A binder for this site on the cyclic-phosphate processing Receiver domain-containing protein from Paenibacillus has to reconcile charged and oily surfaces at close quarters. A target helix sets glutamates right beside leucines, a strand offers backbone hydrogen bonds, and the nearby loops mix arginines with isoleucines. Covering the nonpolar groups risks stripping water from the charges next to them.

Target sequence: MAVMLPRLVINGHRIGKEVIMMIHVYLDDYRRCPEGFVLARNAEECLLLLEHEQVGILSLDHDLGEDERTGTELVREMVIRGLYPQTAIYLHTSSMIGRKRMFEMLYTNKPEHVELSNGPMPESLLMQIRGNRV

Starting binder sequence: MSDAEEREYRRKLRLRYRIALRVLLQRGNRIQVQVNRRGRVPITAEDVDRFDLDKYPPDTIFYLLLPGDEEWQAMTIEDFEQVLLAILPP

Here is the predicted structure of the unmutated complex.
């Protein structure tokens, strides 16, 4: 049995060199995803990315549409399953109650190395990610 | 597997393929598709929400251009599906 090399060759086809690079995730159901980020439109998509990819920065919204889990419910699932980004969490929601709930759960439970902001990504960070070969 | 379980499995699979496609595009890969030997059409981030592998005819060819490469790799539907599964396995 070969050691897994799925990012090198699949059925005779080369897969991109950057498959294992860290990605950044923007969770939102309607806003335009910032350049340099991977969009997740709902909690299910976000959890899949956290589970299967190396996620650096995660920016969360609370209101994700009718019939969908909220950002707060997502954060609860993240805590239960131990799923976190590796670098930082931002909260870009306009929901004051949602933001407070997400912040409190994350503050209590996140790994020490993961930074947590009680607000959206600053423009300087967005410019940095956009300019960094993303 | 019940009918409801089968529908949920297929829904989850379509979701996984769309997310995998977003990751591929974000990493700088370029993708084109050729249906019925007609012209090659790019697949971009704006197309992902409508992406459904099941609606392509069997002779469809996907072309993948890796970042920094000059040559497109032609793939069958089955080969392209394996690329997507390598990113987000079920």
């Amino acid at each position: 049995m070969a050691v897994m090399l799925p990012r090198l060759v699949i059925n005779g086809h080369r897969i991109g060199k950057e498959v294992i690079m860290m990605i950044h995730v923007y969770l939102d159901d309607y806003r335009r995803c910032p350049e340099g980020f991977v969009l997740a439109r709902n909690a299910e998509e976000c959890l899949l990315l956290l589970e299967h990819e190396q996620v650096g920065i995660l920016s969360l919204d609370h209101d994700l549409g009718e019939d969908e889990r909220t950002g707060t419910e997502l954060v609860r699932e993240m805590v239960i399953r131990g799923l976190y980004p590796q670098t930082a969490i931002y909260l870009h929601t306009s929901s004051m109650i949602g933001r407070k709930r997400m912040f409190e759960m994350l503050y209590t439970n996140k790994p020490e190395h993961v930074e947590l902001s009680n607000g959206p990504m600053p423009e300087s960070l967005l410019m940095q990610i956009r300019g960094n070969r993303v | 597997m019940s009918d409801a379980e089968e529908r949920e499995y297929r829904r989850k699979l379509r979701l996984r393929y769309r997310i995998a496609l977003r990751v591929l595009l974000q990493r700088g890969n370029r993708i084109q598709v050729q249906v019925n030997r007609r012209g090659r059409v790019p697949i971009t981030a704006e197309d992902v929400d409508r992406f459904d592998l099941d609606k392509y005819p069997p002779d469809t060819i996907f072309y993948l251009l890796l970042p920094g490469d000059e040559e497109w790799q032609a793939m069958t539907i089955e080969d392209f599906e394996q690329v997507l599964l390598a990113i987000l396995p079920p």

The binder is a 90-residue miniprotein. Its first helix lies against the target's helix and strand, while its third strand and third helix meet the loop running from target Ile10 to Gly16. All structures and binding outcomes here are predicted, not measured. Each step edits the working design, meaning the best variant so far.

## Step 1: R27S

R27S, in the binder's first helix, is expected to reduce affinity. Arg27 forms a salt bridge with target Glu53 and rests against Glu18. Serine is probably too short to reach either, though the variant cannot be placed reliably on the target. Arg27 stays.

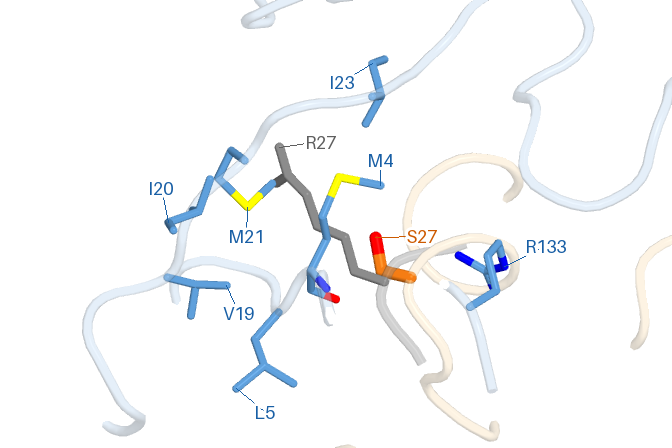
R27S near target Ile20, Met21 and Ile23, with the old side chain in gray, the new one in orange and target residues in blue. The close-ups each come from a single predicted structure, whose polar contacts are dashed; only those that persist from model to model count as bonds in the text.

## Step 2: I19W

With I19W, predicted affinity falls sharply. Ile19, midway along the first helix, sits against target Glu45 and Leu49. No dependable pose emerges with tryptophan, suggesting that its broad ring does not fit between the helices. The edit is dropped.

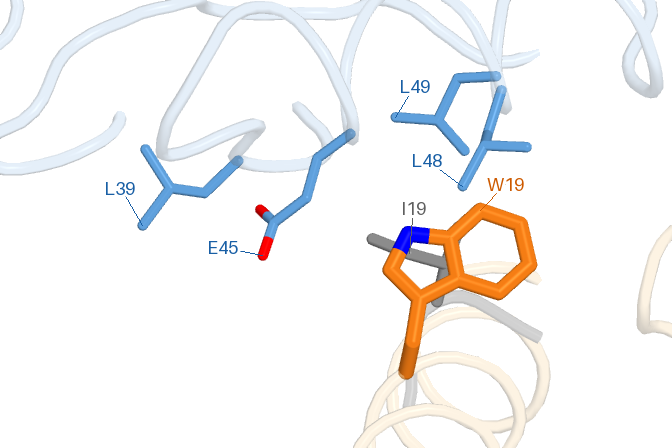
I19W with target Leu39, Glu45, Leu48 and Leu49.

## Step 3: L88S

L88S, in the binder's C-terminal loop, brings a large predicted loss. Leu88 lies against target His52, and a small polar serine would offer that ring little cover. This is an inference, since the variant's placement is uncertain. The working design is unchanged.

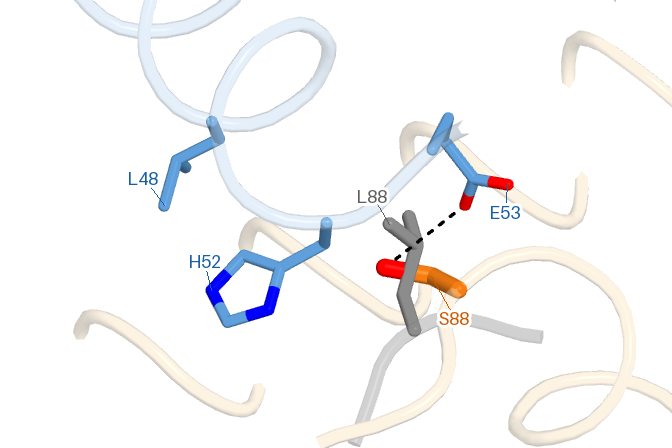
L88S beside target Leu48, His52 and Glu53.

## Step 4: K12M

The K12M variant is expected to be a weaker binder. Lys12, in the first helix, only grazes target Glu44, and the methionine model is too uncertain to read. Contacts explain little here, although a positive charge near the acidic target helix may help at a distance. Lys12 is retained.

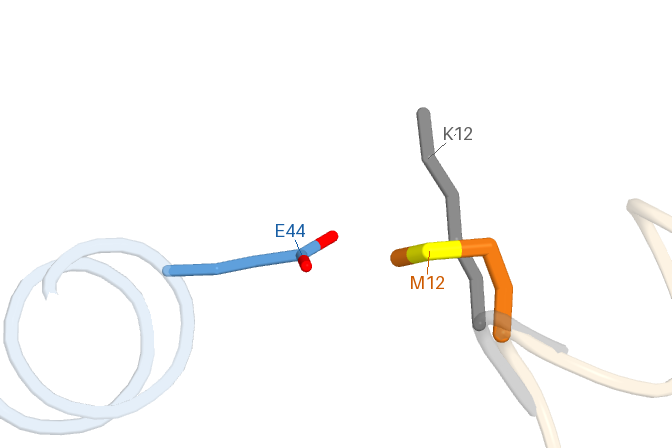
K12M and target Glu44.

## Step 5: L15R+I19Y

L15R+I19Y is far inferior by the score. Binder Leu15 lies across target Glu44, Glu45 and Leu48, one helical turn from binder Ile19 and its contacts with Glu45 and Leu49. Larger, more polar side chains may crowd this face, but there is no trustworthy pose and the blame cannot be divided. Neither edit is kept.

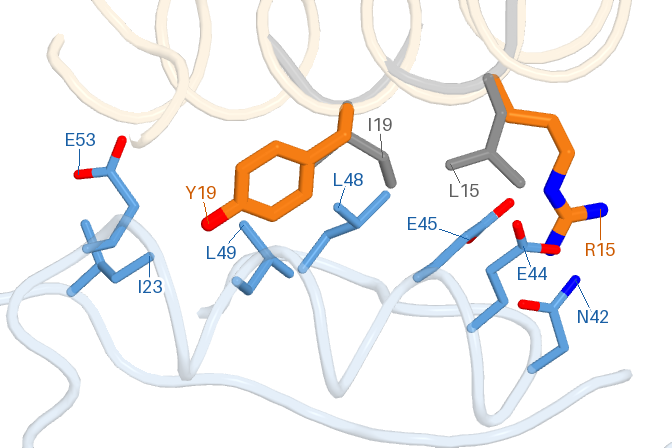
L15R+I19Y laid onto the earlier design's pose, with target Glu44, Glu45, Leu48 and Leu49.

## Step 6: R27L

R27L leaves predicted affinity about level. Leucine trades the contacts with target Glu18 and Glu53 for one with Leu5, and the binder shifts. Its Ile19 reaches target Leu48, while Gln26 leaves target Gly36 and Pro89 leaves target His52. Set beside the serine result, this suggests that the salt bridge is replaceable if the side chain is large enough to pack elsewhere. Arg27 remains.

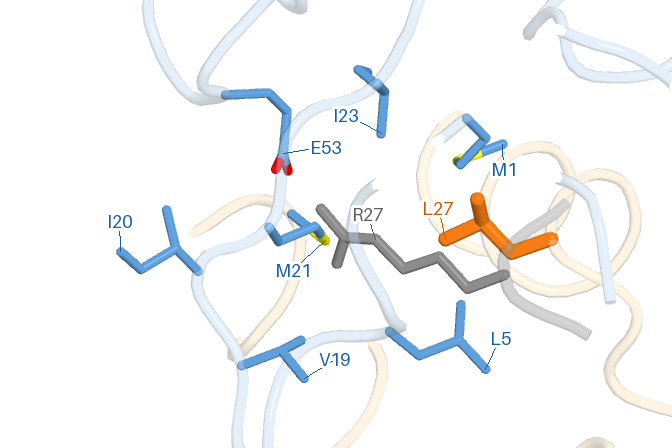
R27L among target Leu5, Ile20, Met21, Ile23 and Glu53.

## Step 7: D69Q

D69Q, in a binder loop, makes no clear difference to the score. Neutral glutamine gives up the salt bridge to target Arg14 and finds no lasting partner. The pose moves, and binder Leu66 and Gln73 also part from Arg14, so holding this arginine appears to be worth little. The edit is not adopted.

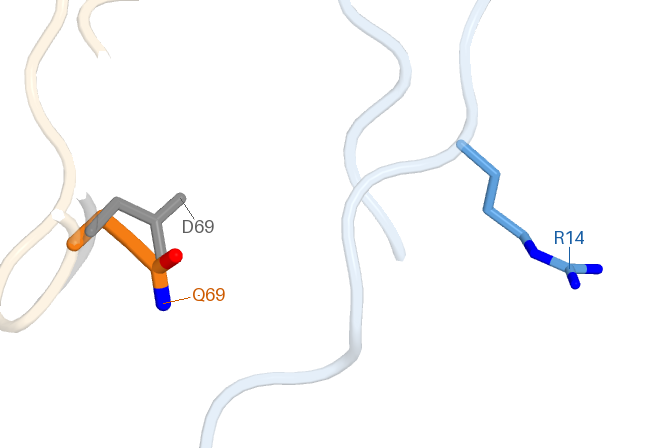
D69Q and target Arg14.

## Step 8: L88I

L88I is expected to enhance affinity. Where leucine in the C-terminal loop meets only target His52, isoleucine meets Leu48 as well. The two side chains are alike in size and both nonpolar, so the benefit probably comes from shape, with the earlier branch fitting the target helix better. Ile88 enters the working design.

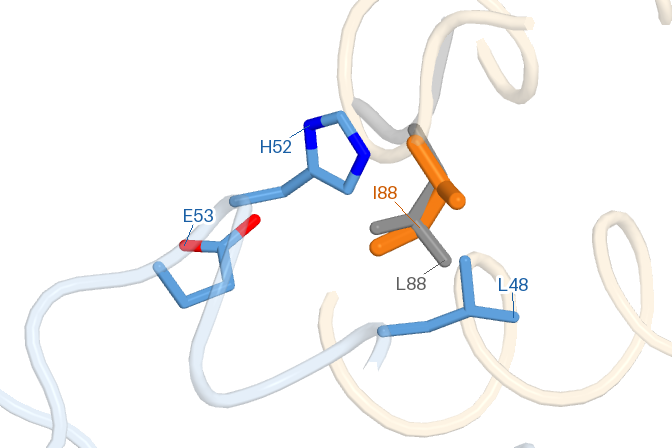
L88I beside target Leu48, His52 and Glu53.

## Step 9: L15T

With L15T, predicted affinity rises. In the working design, binder Leu15 touches target Glu44 and Glu45, whereas threonine touches only Glu44, so added contact is not the explanation. A compact side chain with a hydroxyl may be easier to accommodate beside carboxylates that need to stay hydrated. Thr15 is carried forward.

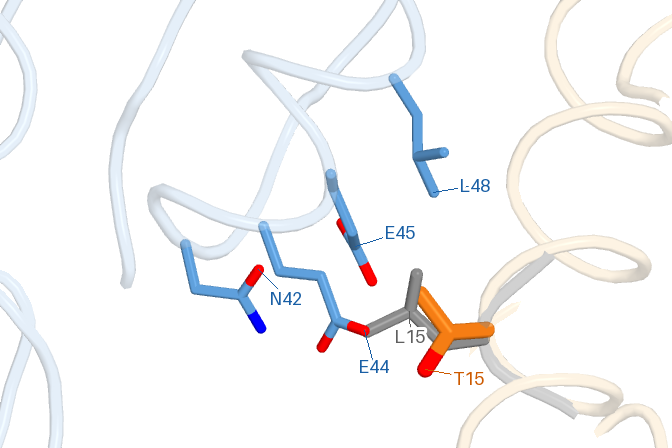
L15T with target Asn42, Glu44, Glu45 and Leu48.

## Step 10: T15N

The T15N variant is expected to be a much weaker binder. Threonine sits against target Glu44, while asparagine merely brushes Glu44 and Glu45. Polarity alone is evidently not enough here. The amide lacks threonine's methyl group and may pack poorly, though the contact change is modest for so large a loss. Thr15 stays.

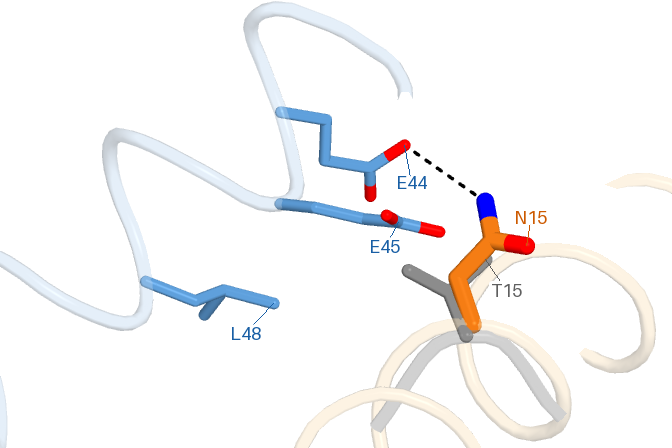
T15N with target Glu44, Glu45 and Leu48.

## Step 11: I19R

I19R produces a steep predicted loss. Arginine could in principle pair with target Glu45, but isoleucine's fit against Glu45 and Leu49 gives way to a complex that cannot be modelled with confidence. As with tryptophan, the side chain is probably too big, and here it also brings a charge toward a leucine. The edit is set aside.

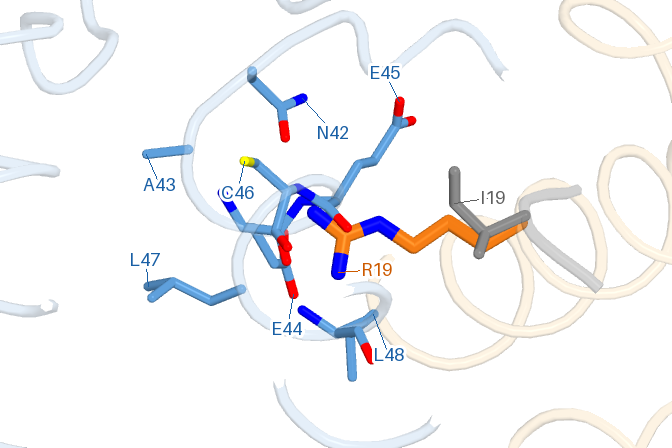
I19R laid onto the earlier design's pose, with target residues Asn42 through Leu48.

## Step 12: T15I+I19V

T15I+I19V scores about the same as the working design. Binder Ile15 keeps threonine's contact with target Glu44, and Val19 adds target Leu48 to Glu45 and Leu49. This face of the first helix seems to accept beta-branched side chains, although the tie could conceal opposing effects. The pair is not carried forward.

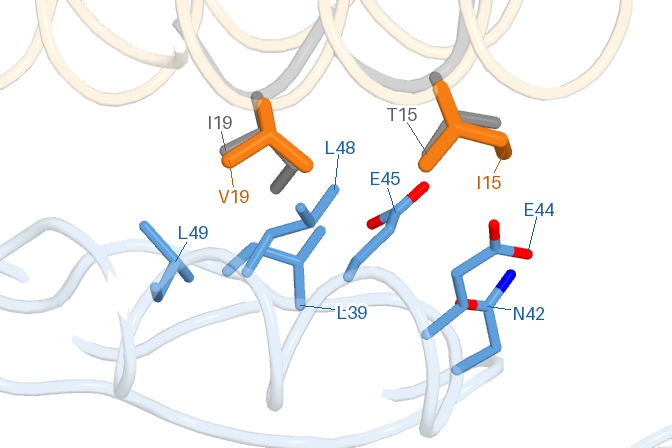
T15I+I19V facing target Glu44, Glu45, Leu48 and Leu49.

## Step 13: K12Y+Q82F

K12Y+Q82F is expected to reduce affinity. Binder Tyr12 skims target Glu44, as lysine does, and also Leu48. In the third helix, Phe82 loses glutamine's faint contact with target Ile10 and Asn11, and elsewhere binder Leu66 slips off target Arg14. Neither ring finds a real seat. Losing the lysine's charge would fit step 4, but either edit could be responsible, and both are dropped.

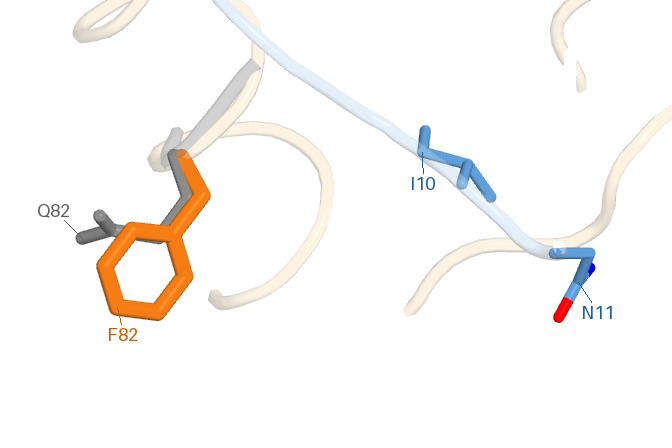
Q82F near target Ile10 and Asn11.

## Step 14: D69E

After D69E, predicted affinity is essentially unchanged. Glutamate preserves the binder loop's negative charge, yet the longer side chain does not maintain the salt bridge to target Arg14. As in step 7, the bridge goes at no evident cost, perhaps because water satisfies these charges nearly as well. Asp69 remains.

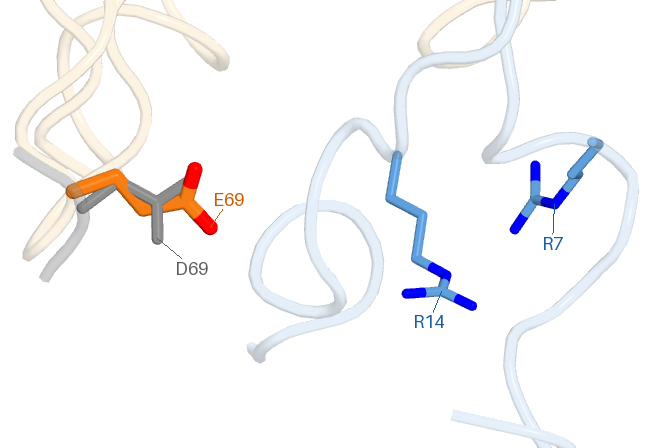
D69E with target Arg7 and Arg14.

## Step 15: L66R+M75Q

L66R+M75Q yields neither a predicted gain nor a loss. Binder Leu66, in a loop, covers target Arg14 and Ile15, and Met75, in the third strand, covers His13. Their polar replacements make no stable contact. Binder Asp69 and Gln73 also lose their bonds to target Arg14, and Arg22 loses its salt bridge to target Glu45. The contacts do not explain why so much can go so cheaply. The working design stands.

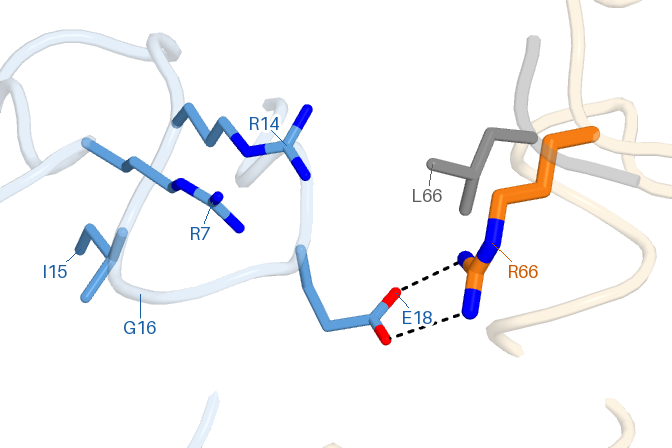
L66R near target Arg14, Ile15, Gly16 and Glu18.

## Step 16: R22K+Q26H

R22K+Q26H, both in the first helix, is superior by the score. Lys22 keeps arginine's hydrogen bond to the backbone of target Leu39 and its salt bridge to Glu45, and it packs against Val38 instead of Leu39. It is still near the like charge of target Arg41.

His26 gives up glutamine's hydrogen bond to the target Gly36 backbone, but spreads over Ile23 and Phe37 as well as Gly36 and Val38. Binder Asp49 gains packing with target Arg41, and Val83 with target Ile10. Broader coverage by the flat ring is a plausible cause, though neither edit is tested alone. Both join the working design.

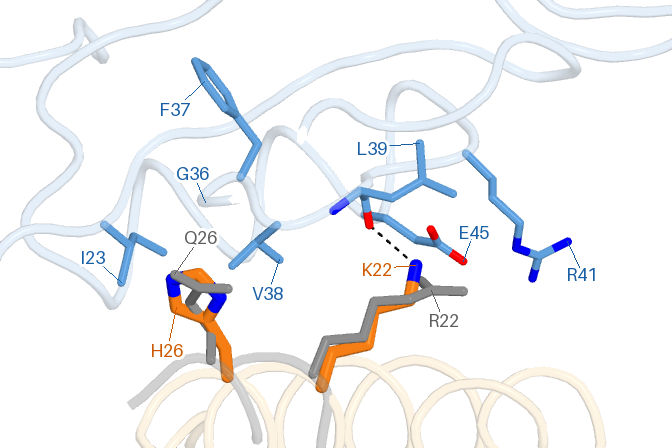
R22K+Q26H with target Ile23, Gly36, Phe37, Val38, Leu39 and Glu45.

## Step 17: K22V

With K22V, predicted affinity falls. Valine still touches target Val38 but can neither donate a hydrogen bond to the Leu39 backbone nor pair with Glu45. Binder Ile19 picks up target Leu48, while Val83 loses target Ile10. The lysine's polar bonds apparently outweigh any repulsion from target Arg41, and Lys22 is kept.

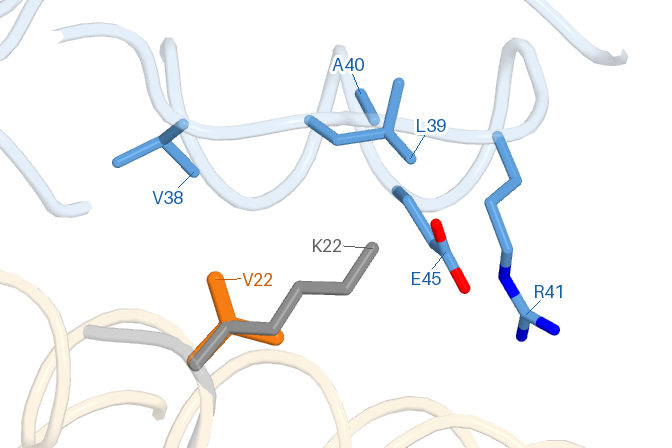
K22V with target Val38, Leu39, Arg41 and Glu45.

## Step 18: P67E

P67E is expected to leave affinity much as it is. Pro67, in a binder loop, has no regular partner on the target. Glutamate brings a backbone hydrogen bond with target Lys17, while binder Val83 loses touch with target Ile10. That loss, or a more flexible loop, may offset the new bond. Pro67 stays.

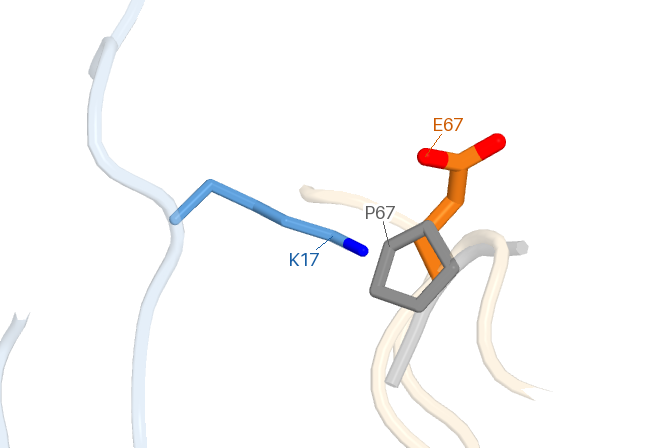
P67E and target Lys17.

## Step 19: I19V

The I19V variant is expected to be a stronger binder. Though a carbon smaller, valine holds target Glu45 and Leu49 and adds Leu48, perhaps by letting the helices settle together. Binder Lys22 leaves target Val38 and moves away from the like charge of Arg41. The same edit only ties in step 12, so either T15I offsets it there or its benefit depends on the later changes at positions 22 and 26. Val19 is kept.

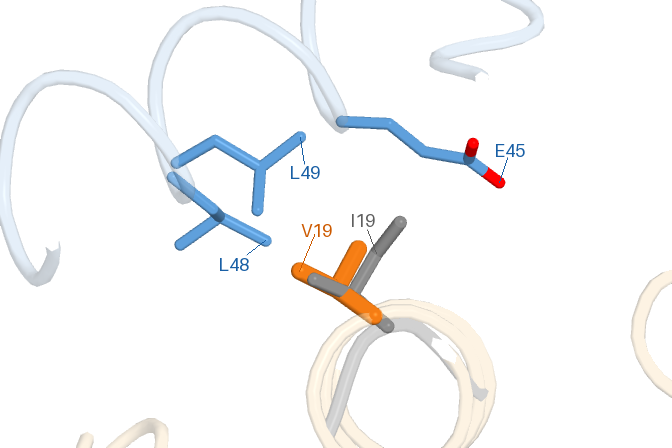
I19V against target Glu45, Leu48 and Leu49.

## The resulting design

The best design of the series carries L15T+I19V+R22K+Q26H+L88I. It is far superior to the start by the score, and its interface is predicted with confidence.

Final binder sequence: MSDAEEREYRRKLRTRYRVALKVLLHRGNRIQVQVNRRGRVPITAEDVDRFDLDKYPPDTIFYLLLPGDEEWQAMTIEDFEQVLLAIIPP

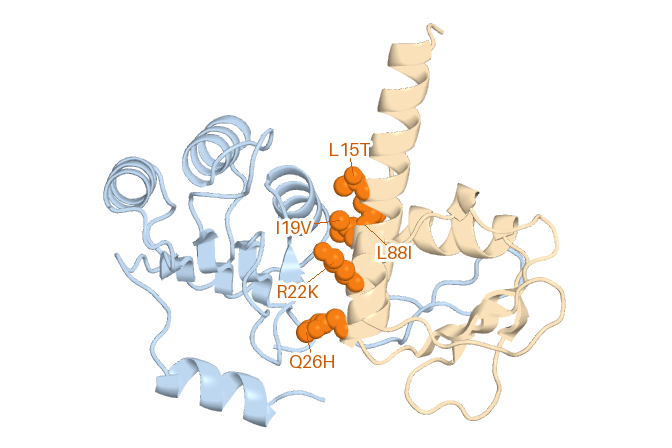
The whole final complex, with the target in pale blue, the binder in pale orange and side chains that differ from the start as orange spheres.

## What the predictions favor

The predictions favor compact, beta-branched side chains against the target helix: threonine at binder position 15 on Glu44, valine at 19 on Glu45, Leu48 and Leu49, and isoleucine at 88 on Leu48 and His52. Every large predicted loss involves one of these positions.

Along the target strand, they favor a positive hydrogen-bond donor at binder position 22 that reaches both the Leu39 backbone and Glu45, with lysine there and histidine at 26 the best pairing tried. Position 27 accepts arginine or leucine, and position 12 does best as lysine despite its slight contact. Binder positions 66, 67, 69 and 75, which face the target's loop, appear tolerant, with no predicted gain from the edits tried.

The choices to avoid are bulky or long side chains at binder position 19, asparagine at 15, serine at 27 or 88, and removal of the positive charge at 12 or 22.